# Recognizing a charge-rimmed hydrophobic surface on an archaeal ATP-cone protein

This site on an archaeal ATP-cone domain-containing protein posed a problem of mixed chemistry. Exposed valines, a methionine and aromatic rings lay among lysines, arginines and glutamates. Covering nonpolar groups is generally favorable, but taking water away from nearby charges is costly unless they find new partners. A 94-residue minibinder was varied against this surface, with each candidate made from the best design so far, called the parent, and compared with it. All structures and binding outcomes here were predicted by computation, and none was measured in an experiment.

Target sequence: MEVKKRDGSTEVFMTEKVVVSAVKSGASPEVAREIASSLSARTEKTMESSEIREYVLTELRSKGAASAADSWESYDREHKKRS

Starting binder sequence: SPELKKEVTKEVEELVEKIMKVPEGEIPKTIEEVLEKLLELAKKLSPKDVEDILIIAIADAVPKPYIPDDEGDFYSANKIALILLLPEFRKAIQ

Computed backbone of the complex, before any changes:
Amino acid sequence: MEVKKRDGSTEVFMTEKVVVSAVKSGASPEVAREIASSLSARTEKTMESSEIREYVLTELRSKGAASAADSWESYDREHKKRS
Amino acid sequence: SPELKKEVTKEVEELVEKIMKVPEGEIPKTIEEVLEKLLELAKKLSPKDVEDILIIAIADAVPKPYIPDDEGDFYSANKIALILLLPEFRKAIQ
């Protein structure tokens, strides 16, 4: 699967980046691995990085890690502006 | 045991910091040394516990809580090596 980034470039999907990102936001490694595995099981040839982000945030909330999803969204609001 | 887990955690954190600090030309040798030490630790505690500790240590060392190759981000060779350490460790314990 390829990931299409906001600048239009692509990269190969890496499960490990999802795991690390989820854990950095406050999820347990177990929850992070579950989410990453469900993404890697998808059959899409390409996903946008924004689609992956929304998928992970939704999964964090449904798996009892809503505080991790809130932390991720708060970080994005304050730091991930286009500049 | 709690003491062993704490000791292993400290050792893994030191290994991650070592990768973050070495010159780019020394990264391949350092990765090999780190993998050897991680495998030794996996015999003490368990492969799963060491993997969990490693994931947490890597997450603490990288500066951003998102997929790191988004537009505008610099991704150093050291951070790339840390991310790639996870599949290398997983492959080595199979």
């Amino acid at each position: 699967m390829e990931v299409k980034k906001r600048d239009g470039s692509t990269e190969v999907f890496m499960t490990e980046k999802v795991v690390v990102s989820a854990v950095k936001s406050g999820a347990s490694p177990e929850v992070a691995r579950e989410i990453a595995s469900s993404l890697s099981a998808r059959t899409e040839k390409t996903m946008e990085s924004s689609e992956i982000r929304e998928y992970v945030l939704t999964e964090l909330r449904s798996k009892g890690a809503a505080s991790a999803a809130d932390s991720w969204e708060s970080y994005d609001r304050e730091h991930k502006k286009r500049s | 045991s709690p003491e062993l887990k704490k000791e292993v955690t400290k050792e893994v954190e030191e290994l991650v910091e070592k990768i973050m600090k070495v010159p780019e030309g020394e990264i391949p040798k350092t990765i090999e040394e780190v993998l050897e030490k991680l495998l030794e630790l996996a015999k003490k505690l368990s492969p799963k516990d060491v993997e969990d500790i490693l994931i947490i240590a890597i997450a603490d060392a990288v500066p951003k809580p998102y997929i790191p190759d988004d537009e505008g981000d610099f991704y150093s060779a050291n951070k790339i090596a840390l991310i790639l350490l996870l599949p290398e460790f997983r492959k080595a314990i199979q």

At the start, the binder's third helix laid Ile55, Ile58 and Ala59 over target Val19, Val20 and Val23, while its Asp52 paired with target Arg33. The following loop reached target Ser21, Tyr75 and Arg6, and the fourth helix covered target Met14 and Glu16.

## The third helix, the loop and the fourth helix

The first candidate, Ile55Ala + Pro65Gln + Tyr66Phe + Glu71Gly, ranked far lower than the starting design. Binder Ile55 had covered target Val19 and Val23, and binder Pro65 had rested against target Tyr75. The mutant could not be placed reliably on the target. Loss of nonpolar packing was a plausible cause, although no mutation could be singled out.

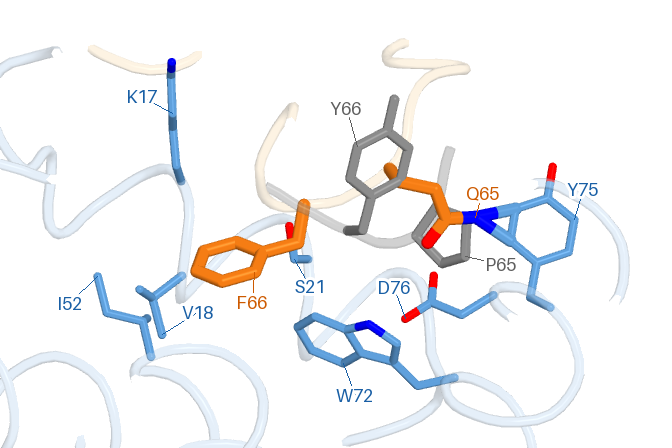
Tyr66Phe and Pro65Gln are shown near target Ser21, Trp72 and Tyr75, with old side chains in gray, new ones in orange and target residues in blue. Here and below, any dashes link polar atoms that lie close in one sampled model; the description keeps to bonds found in a majority of the models.

Asp60Gly + Arg90Lys was predicted to be neutral. Binder position 60 only grazed target Lys24 with either residue. Binder Arg90 had formed a salt bridge with target Glu16, which lysine did not maintain, while binder Pro68 gained contact with target Arg53. The bridge was apparently dispensable here, or its loss was offset.

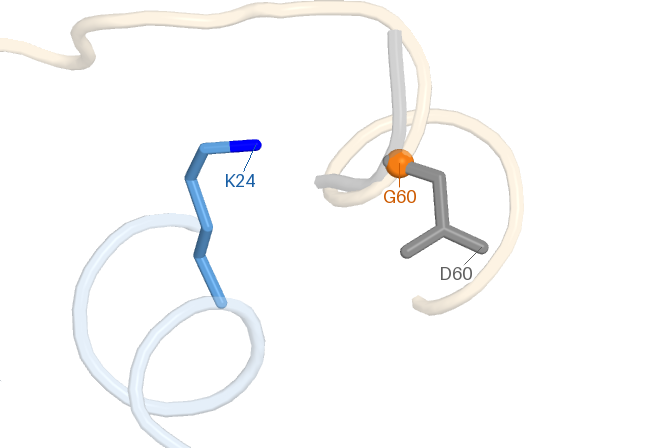
Asp60Gly is shown beside target Lys24.

With Tyr66Phe + Leu84Met, predicted affinity stayed about the same. Binder residue 66 hydrogen-bonded to target Ser21 through its backbone, so removing the ring hydroxyl left that bond intact. Methionine at binder position 84 lay against target Met14 as leucine had, an exchange of similarly sized nonpolar groups.

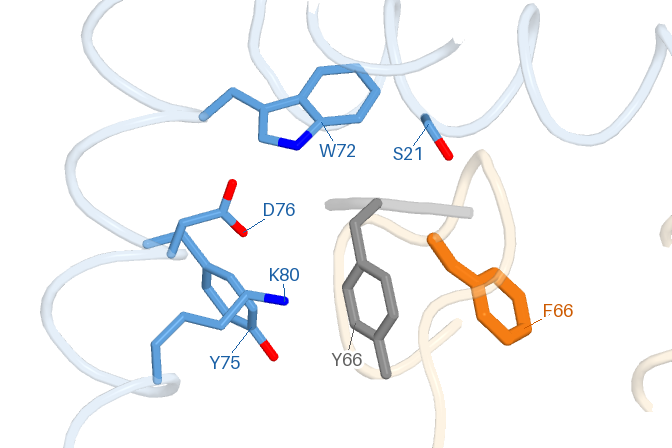
Tyr66Phe is shown among target Ser21, Trp72, Tyr75 and Lys80.

Ile80Glu was predicted to strengthen binding, and this candidate became the parent. The isoleucine, on the binder's fourth helix, had made no persistent contact, whereas the glutamate just reached target Lys17. Placing a carboxylate near that amine probably improved the electrostatic match, and later models showed the pair as a salt bridge.

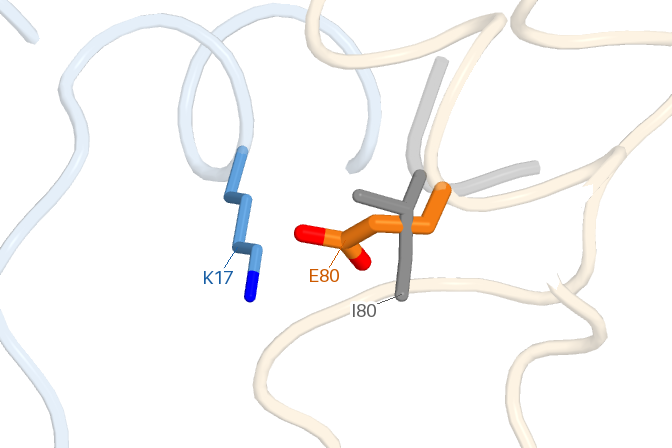
Ile80Glu is shown beside target Lys17.

Lys48Arg + Asp60Phe ranked far below the new parent. Binder Lys48 had paired with target Glu30 while lying near the like charge of target Arg33, and binder Asp60 had skirted target Lys24. No dependable binding geometry emerged for the mutant. A larger cation beside target Arg33 or a bulky ring at binder position 60 might have been responsible, but the two were not separated.

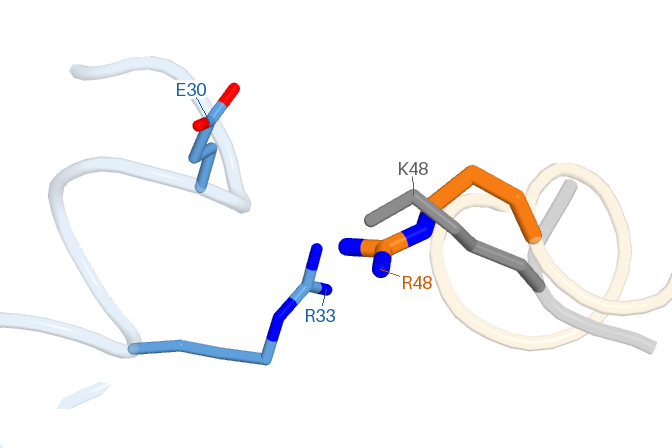
Lys48Arg is shown with target Glu30 and Arg33.

## The loop and its flanking contacts

Asp52Asn + Lys64Gly + Tyr66Phe + Glu71Asp left the ranking essentially unchanged. Binder Asn52 stayed against target Pro29 and replaced the salt bridge to target Arg33 with hydrogen bonds to that arginine and target Glu30. Binder Gly64 gave up most of the lysine's contact with target Tyr75, and binder Phe66 lost the tyrosine's packing against target Lys17. Position 71 had little contact to lose. A neutral amide seemed an adequate substitute for the acid at 52, at least in this combination.

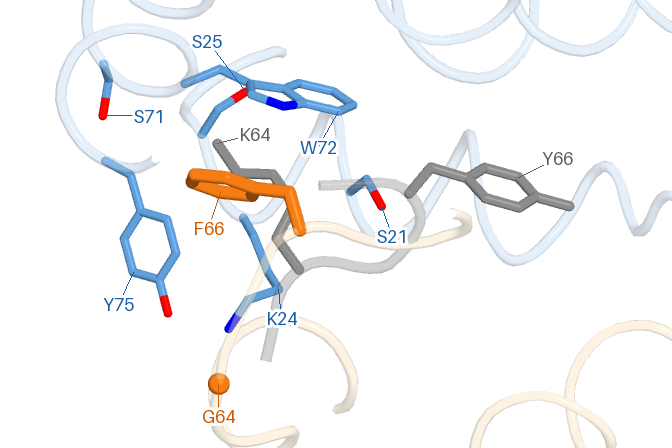
Tyr66Phe and Lys64Gly are shown near target Ser21, Lys24 and Tyr75, with the old binder superimposed on the new pose.

For Lys64Gly + Ile67Val + Pro68Ser + Pro87Ala, predicted affinity increased, and all four mutations were carried forward. Binder Ile67, although engaged in the starting design, had no lasting contact in the parent. Valine in its place nestled against target Ser49, Ile52 and Trp72, and binder Ser68 met target Lys5. Binder Ala87 kept the proline's contact with target Glu16, while Gly64 again loosened contact with target Tyr75.

Elsewhere, backbone hydrogen bonds appeared between binder Pro65 and target Lys80 and between binder Asp69 and target Glu11, and binder Glu51 paired with target Arg33. Adding a glycine and removing a proline may have let the loop settle more closely, but the gain could be assigned only to the set.

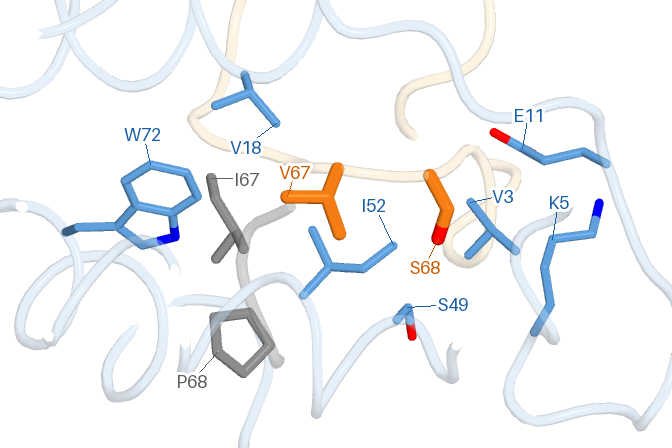
Ile67Val and Pro68Ser are shown near target Lys5, Ser49, Ile52 and Trp72, with the old binder superimposed on the new pose.

Ser68Asn + Ala87Tyr ranked level with the parent. Both larger side chains reached further, binder Asn68 adding target Val3 and Glu11, and binder Tyr87 adding target Met14. However, the loop lost its backbone hydrogen bonds to target Lys80 and Glu11, which may have cancelled any benefit of the extra packing.

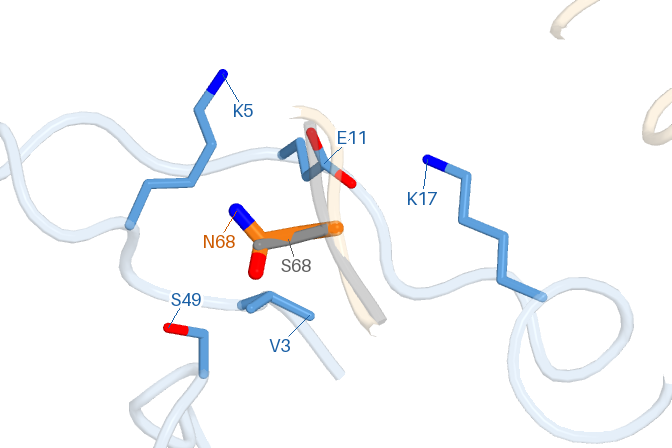
Ser68Asn is shown among target Val3, Lys5 and Glu11.

## The helices and their charged borders

Glu51His + Tyr66His + Phe74Tyr + Leu86Arg was predicted to be strongly deleterious. Binder Arg86 formed a salt bridge with target Glu16, but binder Arg90 lost its own, and binder Ile83 came away from target Lys17 and Val20. The histidines gave up the bridge to target Arg33 and the packing against target Lys17, respectively, and binder Tyr74 found no partner. Disturbed seating of the fourth helix may have outweighed the new ion pair, though the cause was not isolated.

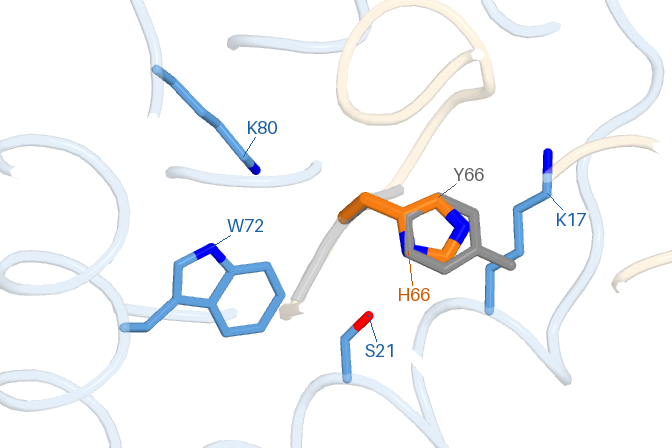
Tyr66His is shown among target Lys17, Ser21, Trp72 and Lys80.

Glu51Val alone had little effect on predicted affinity. It removed the salt bridge to target Arg33 and left only a glancing contact. Binder Asp52 also paired with that arginine, which may have made a second acid redundant.

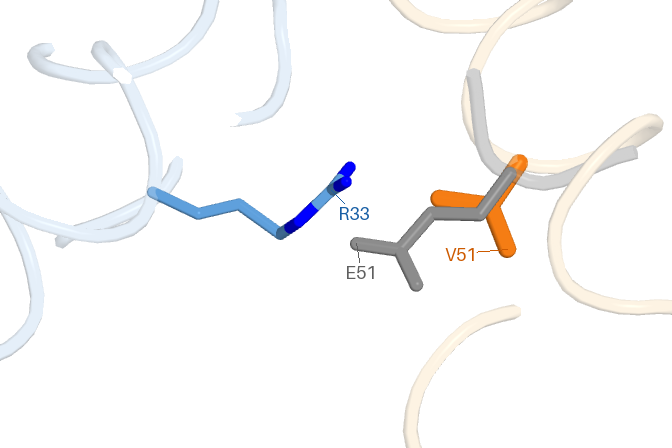
Glu51Val is shown beside target Arg33.

Ala59Met + Tyr66Phe was predicted to weaken binding. Methionine preserved the alanine's contacts with target Val23 and Lys24, but binder Ile56 separated from target Pro29. In the binder's loop, Phe66 no longer lay against target Lys17, nor Asp69 against target Glu11. Since Tyr66Phe had appeared in neutral candidates, albeit on earlier parents, the likelier cause was a methionine too large for the close approach of the third helix.

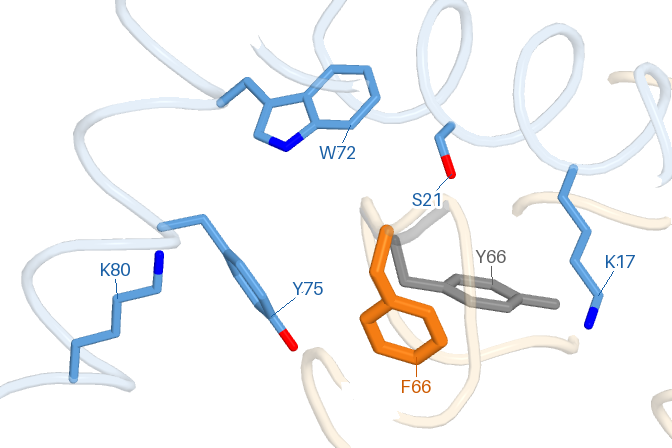
Tyr66Phe is shown with target Lys17, Ser21, Trp72 and Tyr75.

With Asp52Glu + Pro65Tyr + Asp69Asn + Glu80Gln, predicted affinity decreased. The amides at binder positions 69 and 80 lost the acids' salt bridges to target Lys17, although Asn69 still hydrogen-bonded to it. Binder Tyr65 spread onto target Lys24 and Ser25 but lost the backbone bond to target Lys80. Binder Glu52 kept its bridge to target Arg33, while neighbors on its helix lost contacts with target Val23, Pro29 and Arg33. Poorer charge pairing at target Lys17 fitted the earlier Ile80Glu result, but was only one possible cause.

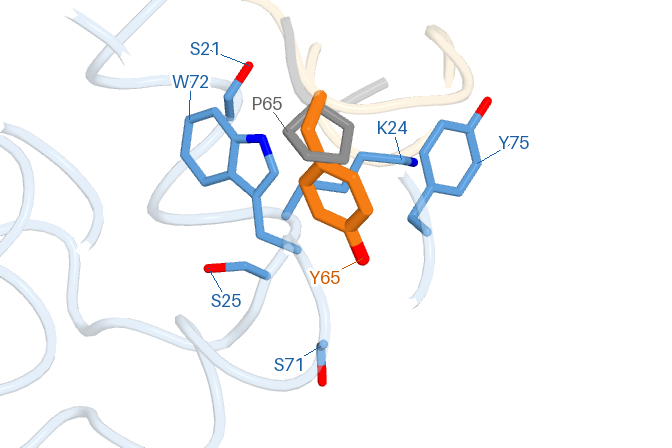
Pro65Tyr is shown among target Ser21, Lys24, Ser25, Trp72 and Tyr75.

Leu84Met + Ala87Val ranked alongside the parent. Binder Val87 lay against target Glu16 as alanine had, and binder Met84 only brushed target Met14. In the binder's loop, Asp73 gained a hydrogen bond to target Tyr75 as Asp69 lost packing against target Glu11. This end of the fourth helix appeared tolerant of modest nonpolar substitutions.

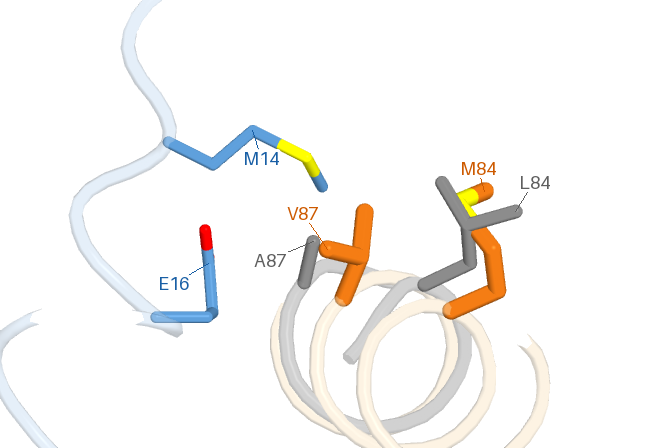
Ala87Val and Leu84Met are shown with target Met14 and Glu16.

## Along the loop, from target Tyr75 to Arg6

Asp60Thr + Pro65Val was predicted to be neutral. Binder Val65 retained the proline's packing against target Ser21, Trp72 and Tyr75 and its backbone bond to target Lys80, and also touched target Lys24. Binder Thr60 remained peripheral. A compact nonpolar side chain thus seemed sufficient at 65, even without the proline ring.

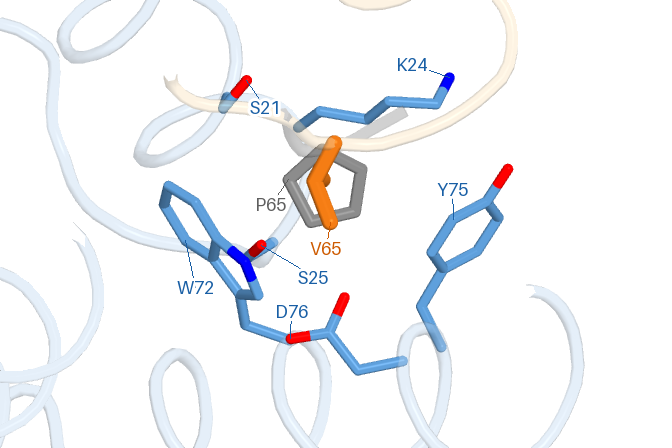
Pro65Val is shown among target Ser21, Lys24, Trp72 and Tyr75.

Phe74Val made no appreciable difference to the ranking. The ring had only skimmed target Tyr75 and His79, and valine made no consistent contact, suggesting that this aromatic group had contributed little to the interface.

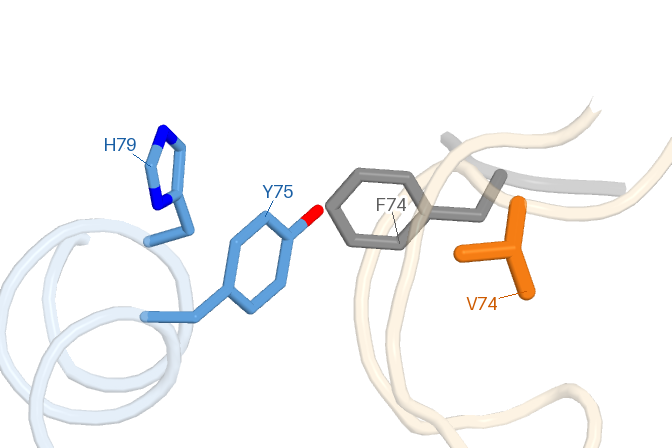
Phe74Val is shown near target Tyr75 and His79.

Glu51Arg + Tyr66Gln ranked higher and became the parent. Binder Arg51 lay against target Arg33, replacing a salt bridge with a like-charge contact. Arginines can stack their flat guanidinium groups despite their charge, which may explain why this was tolerated. Binder Ile55 also reached target Arg33, and binder Lys48 was no longer close to it.

Binder Gln66 lost the ring's packing against target Lys17 but kept the backbone bond to target Ser21. Further along the loop, binder Ser68 gained a hydrogen bond to target Ser49, and binder Asp70 a backbone bond to target Arg6. These indirect adjustments may have produced the gain, which could not be credited to either mutation alone.

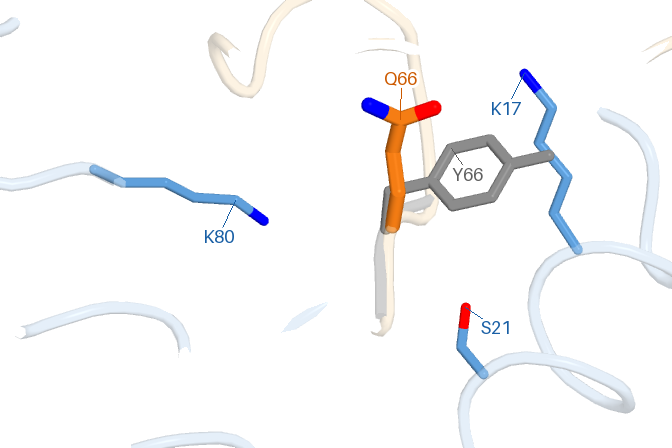
Tyr66Gln is shown with target Lys17, Ser21 and Lys80.

Asp70Ile was predicted to weaken binding. The aspartate had rested against target Lys5 and held target Arg6 through a salt bridge and hydrogen bonds. Isoleucine instead met target Ile52, while binder Pro65 lost its contacts with target Ser21 and Lys80, and binder Gln66 its bond to target Ser21. The acid probably anchored the loop in a way that a new hydrophobic contact could not replace.

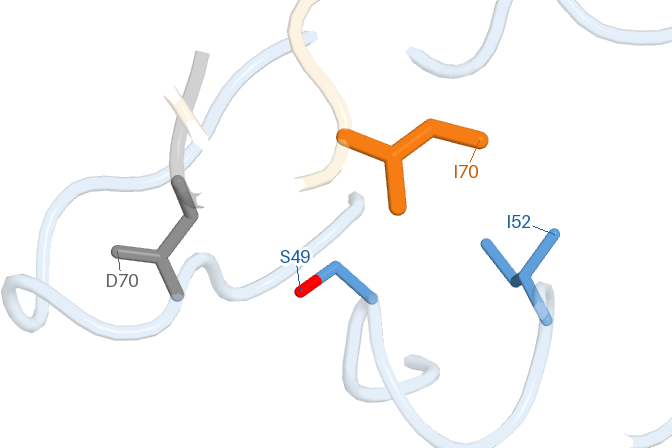
Asp70Ile is shown near target Ser49 and Ile52, with the old binder superimposed on the new pose.

## The interface as a whole

The best design was the Glu51Arg + Tyr66Gln candidate, which ranked far higher than the start. In all, it carried Glu51Arg + Lys64Gly + Tyr66Gln + Ile67Val + Pro68Ser + Ile80Glu + Pro87Ala, and its interface was predicted with confidence.

Final binder sequence: SPELKKEVTKEVEELVEKIMKVPEGEIPKTIEEVLEKLLELAKKLSPKDVRDILIIAIADAVPGPQVSDDEGDFYSANKEALILLLAEFRKAIQ

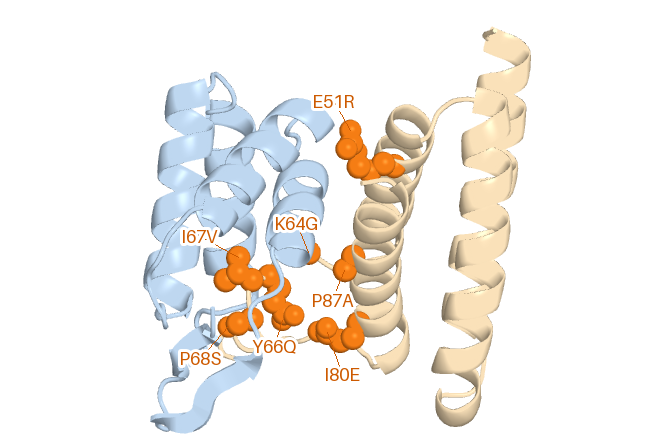
The final complex is shown with the target in pale blue, the binder in pale orange and the side chains that differ from the start as orange spheres.

The predictions favored a nonpolar center, with binder Ile55, Ile58, Ile83 and a small Ala59 covering the target's valines, although these positions were not tested singly. In the binder's loop, they favored compact nonpolar residues, proline or valine at 65 against target Trp72 and Tyr75, and valine at 67 against target Ile52 and Trp72, the latter alongside Gly64 and Ser68. Binder position 66 engaged target Ser21 through its backbone and did not require a ring.

Around that center, the clearest predicted preferences were for acids at binder position 70, facing target Arg6, and position 80, facing target Lys17. Binder Asp69 shared that lysine, and position 52 accepted aspartate or asparagine opposite target Arg33. Salt bridges from binder positions 51 and 90 appeared optional, and positions 74, 84 and 87 were permissive. The predictions argued against replacing the acid at 70 with a hydrophobic residue. Less certainly, because the mutations came in groups, they argued against shrinking 55, adding bulk at 59 or 60, neutralizing the acids at 69 and 80, or gaining an ion pair at the expense of helix packing.